# Binder Edits against a DUF1569 Domain-Containing Protein from *Flavobacterium*

The target is a DUF1569 domain-containing protein from *Flavobacterium*: MTPSIFNQADNQKMIDRIQQLSSNSSALWGKMTVNQMFKHCAAAIDVALGNKDLKINFVLRFLGSMMRKIVLNAPNFKKNVATAKEFVFTGQYDFDASKQELIEKFQQFAIKGPHAIKDLQHPFWGNMTYDEWDVLMWKHLNHHLTQFGV

The starting binder, an 88-residue minibinder, was: DAESDFLIALMIFDQVDDDEEQYKKMGFTKKQLKKLKKVFEAHKAVKADPDNKKLQKAFLKAYLDLGRDPYNDPKNRKNFGGLYKNVN

Computed backbone of the complex, before any changes:
């Protein structure tokens, strides 16, 4: 069965992985601390929840939407990919607070179901279906949890 | 701003490969494939020298040149005008 961020049991499995991390957890690749990774993932989820509004050049978004199927159909995201500056977190963050923020935001997908997705228009990938949002949010969190060995 | 636009374009092209057959199957025209090749060439150049502002600008220009073709298609312009009016 394909996992879904909207399924309670599947969503909880991802939260269980988050809970395995400690303040001492380190990345297998890249330069993020675990706290910075929590902030980064929460910001990506905020786009889906309607809490983060990005103004993107339409031409950028249109070509991104053409490339979307290639990226979503790949089994995994590539490592060490460039990150838009709105999703870069280089500060110092509290471990418990940043972890709890990520958990609470990710849980909204299971609590609210597909309607947790506030706007189907992704700032980079264009207009997506609920299934494409599901795949994107799962792959993104899975990528970063794998980055930290869980 | 131009730095943000560059990073978004770079993020997108970091995730995809220069696989011409894949893009042909997706319906890229011969003109679009030629422009896409320029984007991949500029991408490779900027990845080899990431802090070079001229290469960053060249990559973004190539990216936007490719993206404008579907935007300027009369068929797509009608749809984009209604759906994507917040383009700068």
């Amino acid at each position: 069965m394909t996992p879904s961020i909207f399924n309670q049991a599947d969503n909880q499995k991802m939260i269980d992985r988050i809970q395995q991390l400690s303040s001492n957890s380190s990345a297998l690749w890249g330069k993020m601390t675990v706290n910075q990774m929590f902030k980064h993932c929460a910001a990506a989820i905020d786009v889906a929840l309607g809490n983060k509004d990005l103004k993107i050049n339409f031409v950028l978004r249109f070509l991104g939407s053409m490339m979307r199927k290639i990226v979503l159909n790949a089994p995994n995201f590539k490592k060490n990919v460039a990150t838009a500056k709105e999703f870069v977190f280089t500060g110092q963050y509290d471990f418990d607070a940043s972890k709890q923020e990520l958990i609470e935001k990710f849980q909204q997908f299971a609590i609210k179901g597909p309607h947790a997705i506030k706007d189907l228009q992704h700032p980079f990938w264009g207009n997506m279906t609920y299934d494409e949002w599901d795949v994107l949010m799962w792959k993104h969190l899975n990528h970063h949890l794998t980055q930290f060995g869980v | 701003d131009a730095e943000s636009d560059f990073l978004i374009a770079l993020m997108i092209f970091d995730q995809v490969d220069d696989d011409e057959e894949q893009y042909k199957k997706m319906g890229f025209t011969k003109k679009q494939l030629k422009k896409l090749k320029k984007v991949f060439e500029a991408h490779k150049a900027v990845k080899a020298d990431p802090d070079n502002k001229k290469l960053q600008k060249a990559f973004l220009k190539a990216y936007l040149d490719l993206g404008r073709d579907p935007y300027n298609d009369p068929k797509n312009r009608k749809n984009f005008g209604g759906l994507y009016k917040n383009v700068n």

Structures and effects on binding alike were computed from models, and none has been tested at the bench.

## Q15L and P70G

The starting binder served as the first template. Its Q15, on helix 1, lay against target V71, F77 and V81, and its side chain hydrogen-bonded to the backbone of K78. P70, on helix 4, packed against target F62. When Q15L and P70G were introduced together, binding to the target was predicted to improve, by a plain margin. L15 kept the three apolar neighbors and added W125, while G70 only grazed F62. An apolar side chain probably suits this greasy pocket better than an amide, though the two edits were not separated. Both entered the template.

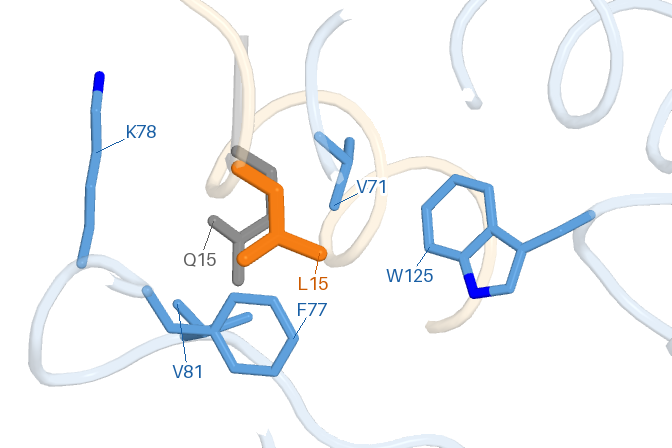
Close-up of Q15L, with the old side chain in gray, the new one in orange and target residues V71, F77, K78, V81 and W125 in blue. Each close-up shows one of several predicted models, with close polar atoms joined by dashes; the discussion ignores those that don't recur across predictions.

## D14W and V16M

D14, on helix 1, packed on target V81 and used its side chain to hydrogen-bond to the backbone of A82. V16, in the loop after that helix, sat on M67 and I70, and its own backbone hydrogen-bonded to K78. The D14W/V16M mutant was predicted to bind the target far less avidly than the template. The model gave no reliable placement for the variant, so its new contacts cannot be read. Exchanging a small, charged aspartate for a bulky, mostly apolar tryptophan may be part of the cause. The template was unchanged.

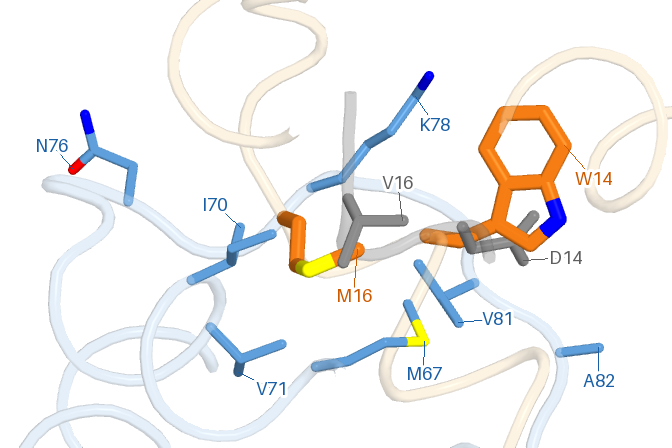
Close-up of D14W and V16M, with target residues including M67, I70, K78, V81 and A82.

## L15F, V16L and Y71W

In the template, L15 packed on target V71, F77, V81 and W125, V16 on M67 and I70, and Y71, on helix 4, on F58 and F62. The form of the binder with all three edits was predicted to grip the target less tightly. F15 and L16 kept every contact of the residues they replaced, including the backbone hydrogen bond from position 16 to K78, but W71 lost F62. Nearby, M11 lost V81 and F13 lost M67. The added bulk may have disturbed the neighboring packing, but no single edit can be blamed. None was kept.

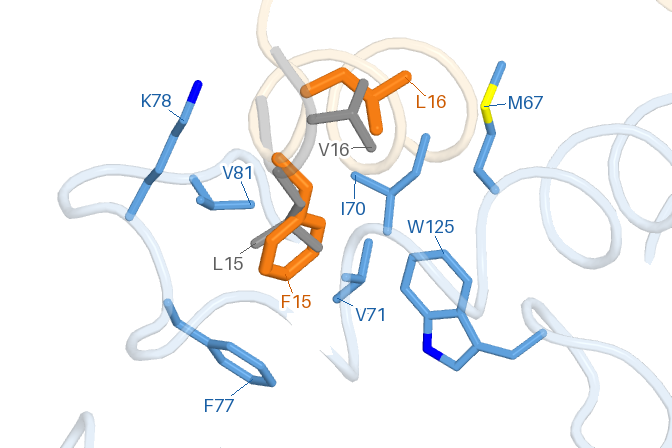
Close-up of L15F and V16L, with target residues V71, F77, V81, W125, M67 and I70 among those drawn.

## Y23K and N76E

Y23, on helix 2, packed on target M67 and I70. N76, in the loop after helix 4, rested on F62. The predicted effect of Y23K with N76E was strongly unfavorable for binding. The variant had no dependable modeled pose, which leaves its contacts unknown. Both edits put a charge where the template had an uncharged side chain facing apolar target residues, a plausible source of the loss. The template stood.

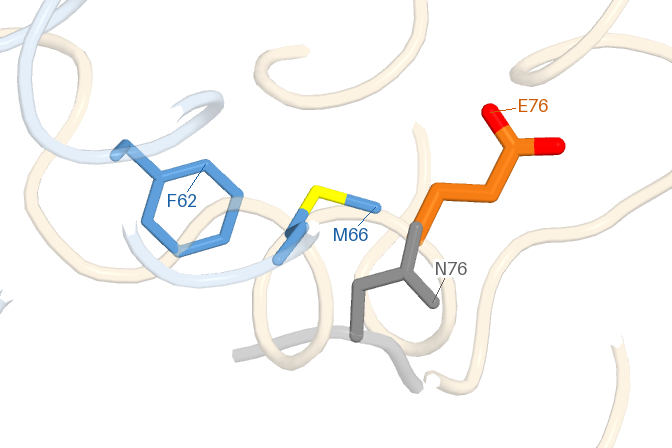
Close-up of N76E near target F62 and M66, with the variant laid onto the earlier design's pose.

## A9F and F80Y

A9, on helix 1, made only slight contact with target L60, while F80, in the C-terminal loop, packed on M66. Carrying A9F and F80Y, the binder was expected to attach to the target much less firmly than the template did. Again the model could not place the variant with confidence. Phenylalanine is far larger than alanine and may not have fitted at position 9, but the contacts cannot confirm this, nor separate it from F80Y. Neither edit was adopted.

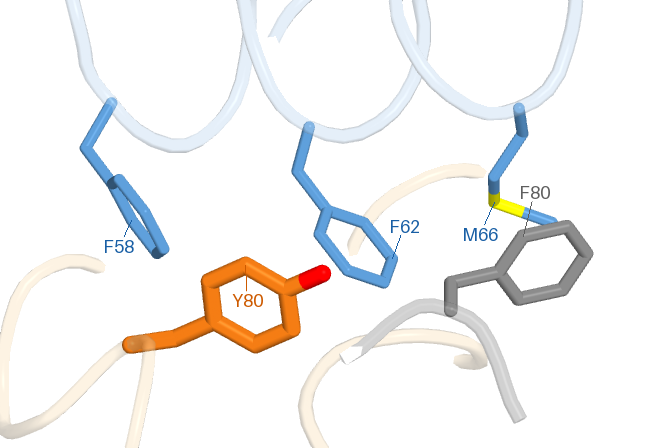
Close-up of F80Y near target F58, F62 and M66, with the variant laid onto the earlier design's pose.

## L15M and N88Q

L15 was still packed among target V71, F77, V81 and W125. N88, the binder's last residue, had no steady contact with the target. The binding of the L15M/N88Q variant was predicted to be on par with that of the template. M15 held V71, V81 and W125 but let go of F77, and Q88 touched nothing steadily. I12 gained G64 and F13 gained L63, whereas V16 lost its backbone hydrogen bond to K78 and F80 lost M66. Methionine, also apolar and of similar size, probably substitutes well for leucine here. The template was retained.

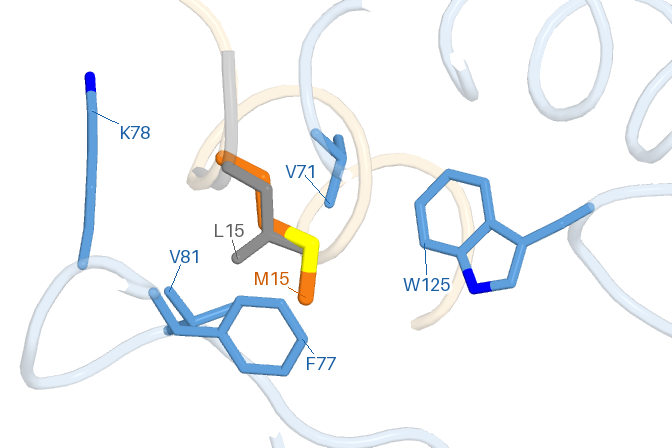
Close-up of L15M, with target residues V71, F77, K78, V81 and W125.

## I8M, L15I and Y71L

I8, on helix 1, packed on target I56, L60 and F124. L15 held its four apolar neighbors, and Y71 lay on F58 and F62. When I8M, L15I and Y71L were introduced into the template, binding to the target was predicted to weaken greatly. M8 kept its contacts and added A84, and L71 kept its own and added V59. I15, however, lost F77 and W125, and F13 lost M67, though I12 gained F124. Isoleucine, branched close to the backbone, may reach this pocket less well than leucine, but the trial did not isolate it. The edits were dropped.

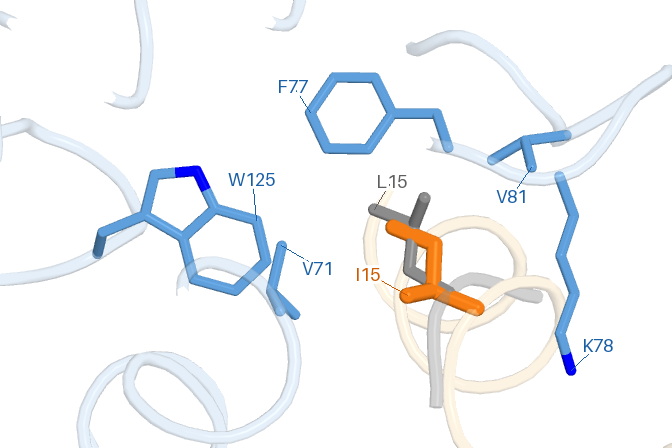
Close-up of L15I, with target residues V71, F77, K78, V81 and W125.

## E3D, M11H and Q22F

Near the start of helix 1, E3 packed on target K85 and formed a salt bridge with it. M11 lay on V81, A82 and F124, and Q22, on helix 2, packed on I70. The E3D/M11H/Q22F mutant was predicted to bind the target far less avidly than the template. D3 no longer reached K85. H11 kept V81 and F124 and gained a side-chain hydrogen bond to the backbone of A82, and F22 stayed on I70. Putting polar histidine in place of apolar methionine probably cost something, but the share of each edit is unknown. The template carried on unaltered.

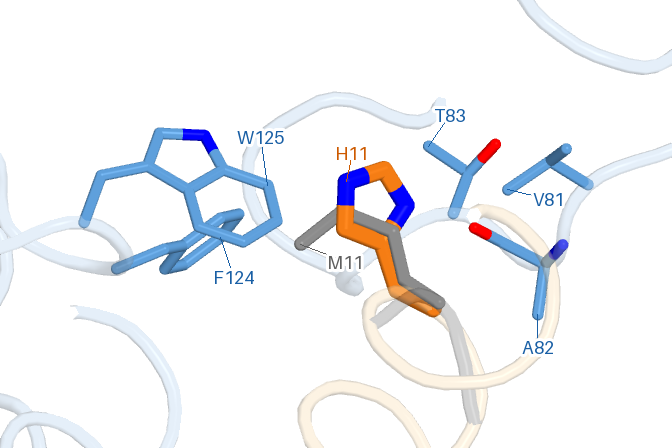
Close-up of M11H, with target residues V81, A82, T83, F124 and W125.

## F80S and Y84Q

Both positions lie in the C-terminal loop. F80 packed on target M66, and Y84 on Q121. The F80S/Y84Q form of the binder was predicted to grip the target just as tightly as the template. S80 merely brushed F62, and Q84 made no steady contact. Two aromatic side chains had thus lost their packing at no predicted cost, which suggests that these loop contacts contributed little. The edits were not carried forward.

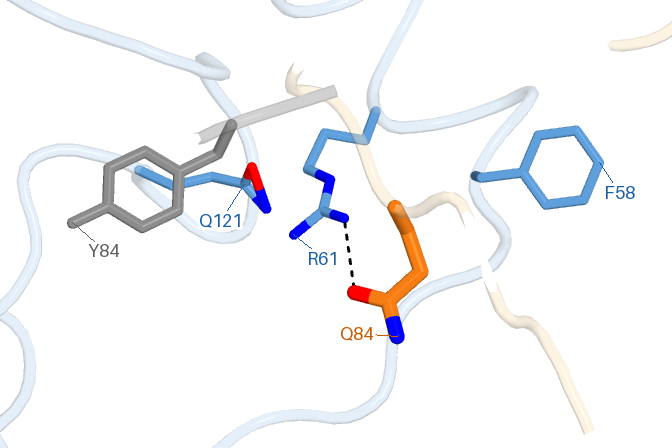
Close-up of Y84Q near target F58, R61 and Q121, with the old binder laid onto the new pose.

## A2F and G70L

A2, at the binder's N-terminal end, had no steady target contact. G70, the glycine introduced earlier on helix 4, only grazed target F62. The predicted effect of A2F with G70L was strongly favorable for binding. F2 still touched nothing steadily, but L70 packed on F62 and M66. Elsewhere, E3 lost its salt bridge with K85 and F28 lost M66. The new apolar side chain at position 70 is the likelier source of the gain, since it alone made new contacts, but the edits were never tested apart. Both joined the template.

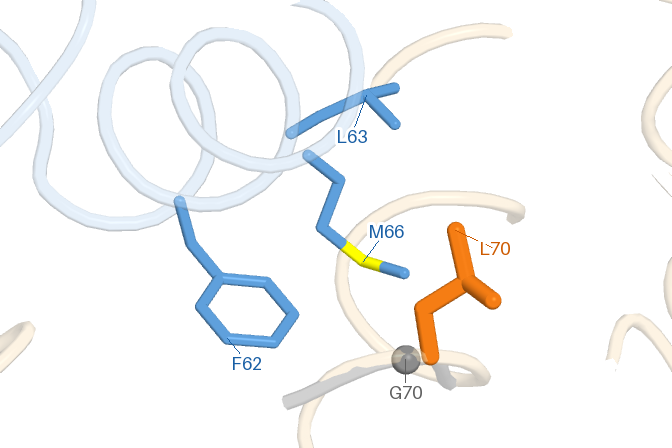
Close-up of G70L, with target residues F62, L63 and M66.

## S4A, L10N and Y63F

On helix 1, S4 brushed target K85 and E86, and L10 packed on A82. On helix 4, Y63 lay on L60 and L63, its side chain hydrogen-bonding to the backbone of L60. Carrying S4A, L10N and Y63F, the binder was expected to attach to the target less firmly. A4 touched nothing steadily, N10 stayed on A82, and F63 kept its packing but lost the hydrogen bond. M11 gained W125, F28 gained M66 and Y84 gained F62, while R68 lost V59. Removing the tyrosine's hydroxyl group probably contributed, as may the polar N10. The template remained in place.

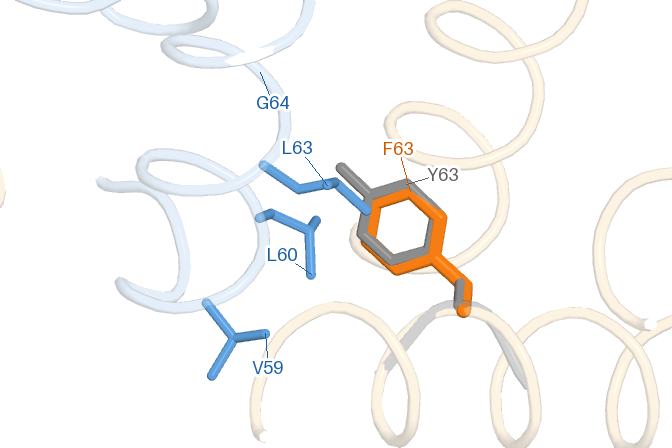
Close-up of Y63F, with target residues V59, L60, L63 and G64.

## L7Y and N86S

L7, on helix 1, lightly touched target A82, T83, A84 and K85. N86, in the C-terminal loop, had no steady contact. The L7Y/N86S variant was assessed next, and its binding was predicted to match that of the template. Y7 still skimmed A82, T83 and A84, and S86 made no steady contact. S4 gained a hydrogen bond to E86. With so little contact at either position before or after, a small effect is unsurprising. The template was left alone.

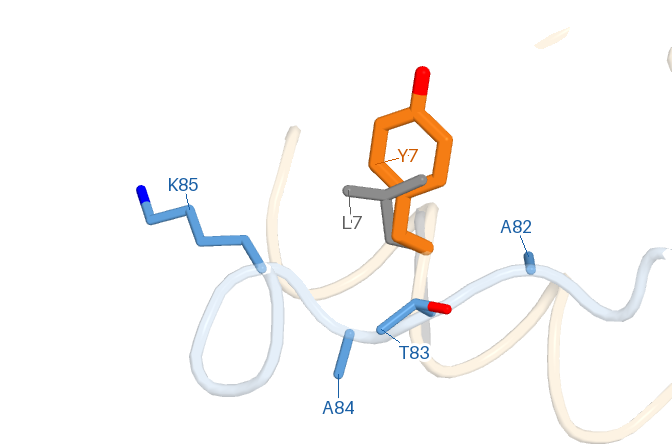
Close-up of L7Y, with target residues A82, T83, A84 and K85.

## L10A and L15I

L10 packed on target A82, and L15 on V71, F77, V81 and W125. When L10A and L15I were introduced into the template, binding to the target was predicted to weaken sharply. A10 only grazed A82. I15 lost F77 but this time kept W125. Both edits reduced apolar contact, which probably accounts for part of the loss, although the pair does not show which mattered more. Both leucines were kept.

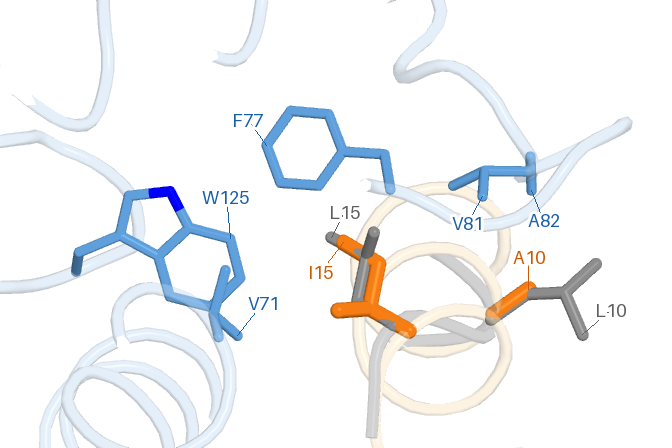
Close-up of L10A and L15I, with target residues V71, F77, V81, A82 and W125.

## I8T, Y84W and N86S

I8 packed on target I56 and F124, Y84 lay on F58, and N86 had no steady contact. The I8T/Y84W/N86S mutant was predicted to bind the target just as the template did. T8 kept F124 and exchanged I56 for L60. W84 lost F58, and S86 brushed R61. E3 now packed on K85 and formed a salt bridge with it, and S4 also packed there. These new contacts with K85 may have offset the losses. The template did not change.

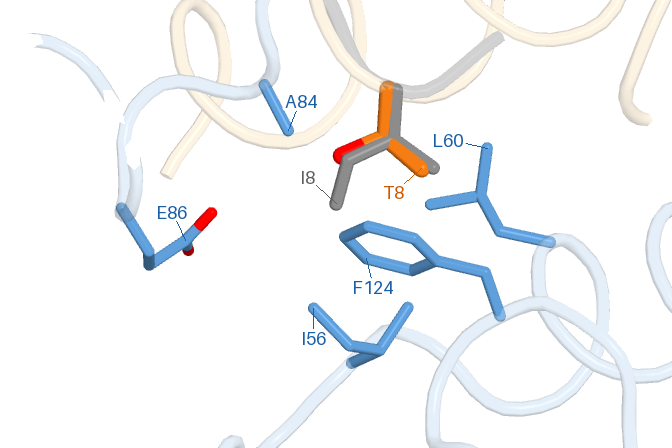
Close-up of I8T, with target residues I56, L60, A84, E86 and F124.

## L7A, V16K and Y84I

L7 lightly touched target A82, T83, A84 and K85. V16 packed on M67 and I70, with its backbone hydrogen-bonded to K78, and Y84 lay on F58. The form of the binder with all three edits was predicted to grip the target far less tightly. A7 lost only its light touch on K85, and I84 had no steady contact. K16 kept M67 and the backbone hydrogen bond but lost I70. A charged lysine against apolar M67 and I70 is a likely contributor, though it was not tested alone. V16 and its companions were retained.

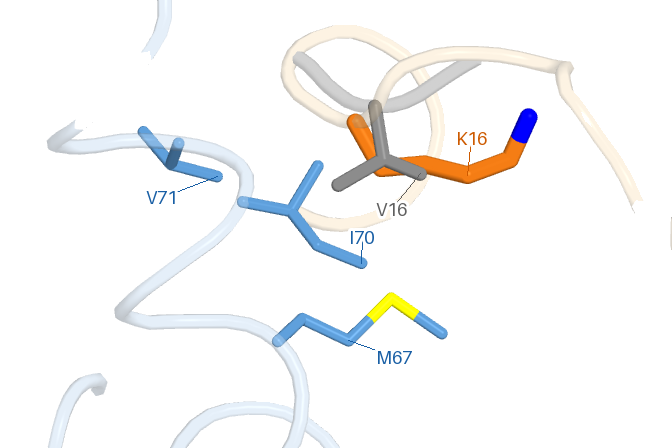
Close-up of V16K, with target residues M67, I70 and V71.

## F80H, L83V and N86S

All three positions lie in the C-terminal loop. In this template F80 had no steady target contact, L83 packed on F62, and N86 touched nothing steadily. The predicted effect of F80H, L83V and N86S together was favorable for binding, by a plain margin. H80 now packed on F62, while V83 lost that contact and S86 still had none. In effect, the contact with F62 passed from position 83 to position 80. Aromatic histidine can stack well against phenylalanine, which may have helped, but the edits were not separated. All three were carried forward.

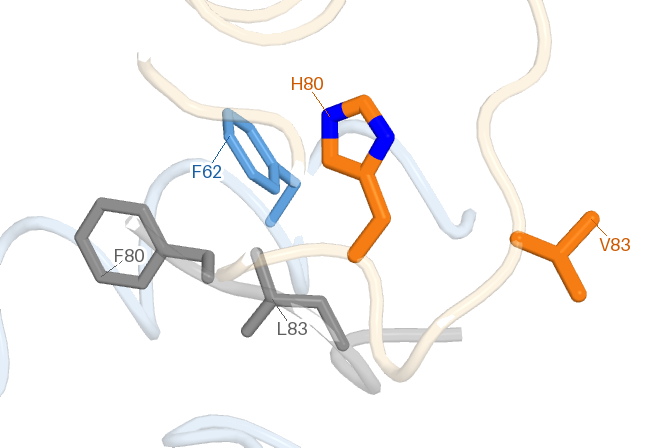
Close-up of F80H and L83V near target F62, with the old binder laid onto the new pose.

## V16I and Y23L

V16 packed on target M67 and I70 and kept its backbone hydrogen bond to K78. Y23 packed on the same two apolar residues. Carrying V16I and Y23L, the binder was expected to attach to the target much less firmly. I16 preserved every contact of V16, whereas L23 lost M67 and only skimmed I70. M26 gained M67, but F13 lost it. Losing the broad aromatic face of Y23 is the more visible change and perhaps the more costly one. The template was kept.

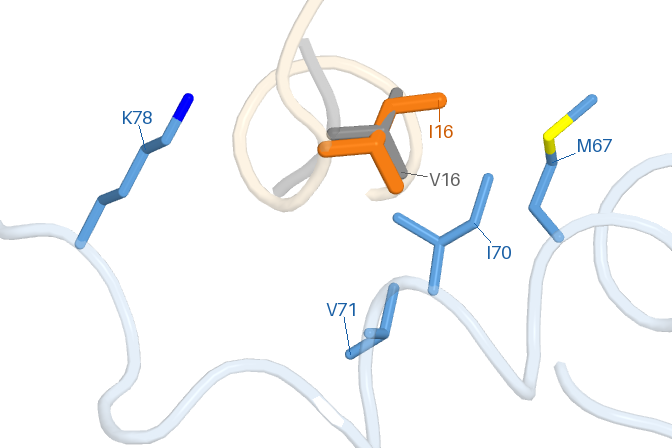
Close-up of V16I, with target residues M67, I70, V71 and K78.

## M11R, L60K and Y71L

M11 packed on target V81, A82 and F124. The binder's L60, on helix 4, brushed the target's own L60, and Y71 lay on F58 and F62. The binding of the M11R/L60K/Y71L variant was predicted to be weaker than that of the template. R11 kept V81 and A82, and its side chain hydrogen-bonded to the backbone of A82, but it lost F124. K60 had no steady contact, and L71 kept both of its contacts. D5 gained packing and a hydrogen bond to the backbone of N57, and L7 gained A84, but Y63 lost its hydrogen bond to the backbone of L60. Charge at the apolar position 11 probably hurt. The template stayed the same.

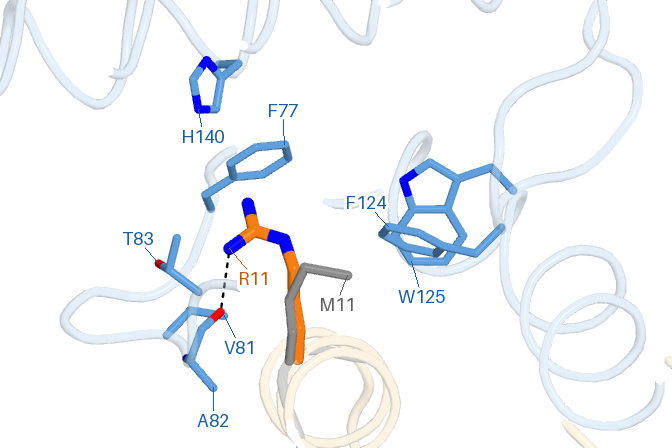
Close-up of M11R, with target residues including V81, A82, F124 and W125.

## M11K and Y63I

M11 still packed on target V81, A82 and F124. Y63 lay on L60 and L63 and hydrogen-bonded through its side chain to the backbone of L60. When M11K and Y63I were introduced into the template, binding to the target was predicted to fall steeply. K11 lost V81, and I63 lost the hydrogen bond and only grazed L60 and L63. I8 lost F124, I12 lost W125, and L66 lost L63. The exchange of tyrosine for a smaller side chain with no hydroxyl group probably mattered, alongside the new charge at position 11. Neither edit was adopted.

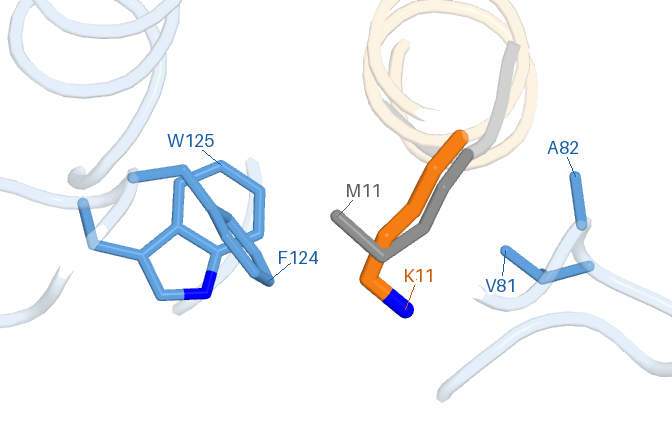
Close-up of M11K, with target residues V81, A82, F124 and W125.

## The Best Design

The overall best design was the template formed by F80H, L83V and N86S. Relative to the starting binder it carried A2F, Q15L, P70L, F80H, L83V and N86S, and its binding was predicted to be far stronger. Its sequence was: DFESDFLIALMIFDLVDDDEEQYKKMGFTKKQLKKLKKVFEAHKAVKADPDNKKLQKAFLKAYLDLGRDLYNDPKNRKNHGGVYKSVN

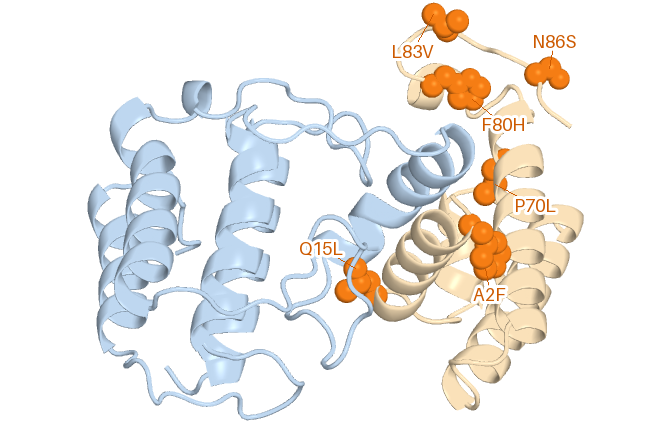
The whole final complex, with the target in pale blue, the binder in pale orange and the side chains that differ from the start as orange spheres.

## What This Target Wants from a Binder

The predictions favor an apolar helix 1 set against the target's greasy surface. Position 15, facing V71, F77, V81 and W125, called for a flexible apolar side chain: leucine served well and methionine about equally, while phenylalanine and isoleucine appeared only in weaker combinations. Position 11 favored methionine, since histidine, arginine and lysine all accompanied losses, even where a hydrogen bond to A82 was gained. Leucine looked best at position 10. D14, which hydrogen-bonds to the backbone of A82, is worth keeping, though its only replacement was tested alongside V16M.

Against M67 and I70, the predictions favored V16 and Y23. Every replacement at either position came in a losing combination. Lysine brought an unsuitable charge, but L16 and I16 kept the valine's contacts, so contacts alone do not explain that preference.

On helix 4, Y63 appeared to matter both for its packing on L60 and L63 and for its hydrogen bond. Leucine at position 70 suited F62 and M66, and Y71 remained the safest choice beside F58 and F62, although its replacements were never isolated. In the C-terminal loop, H80 accompanied a gain, serine was tolerated there, and positions 84 and 86 accepted some changes without predicted harm.

What the predictions advise against is charge facing the apolar patches, loss of the tyrosines at positions 23 and 63, and trimming of the leucines at positions 10 and 15. Because every trial combined edits, these preferences are best read as likely tendencies, not as the proven effects of single residues.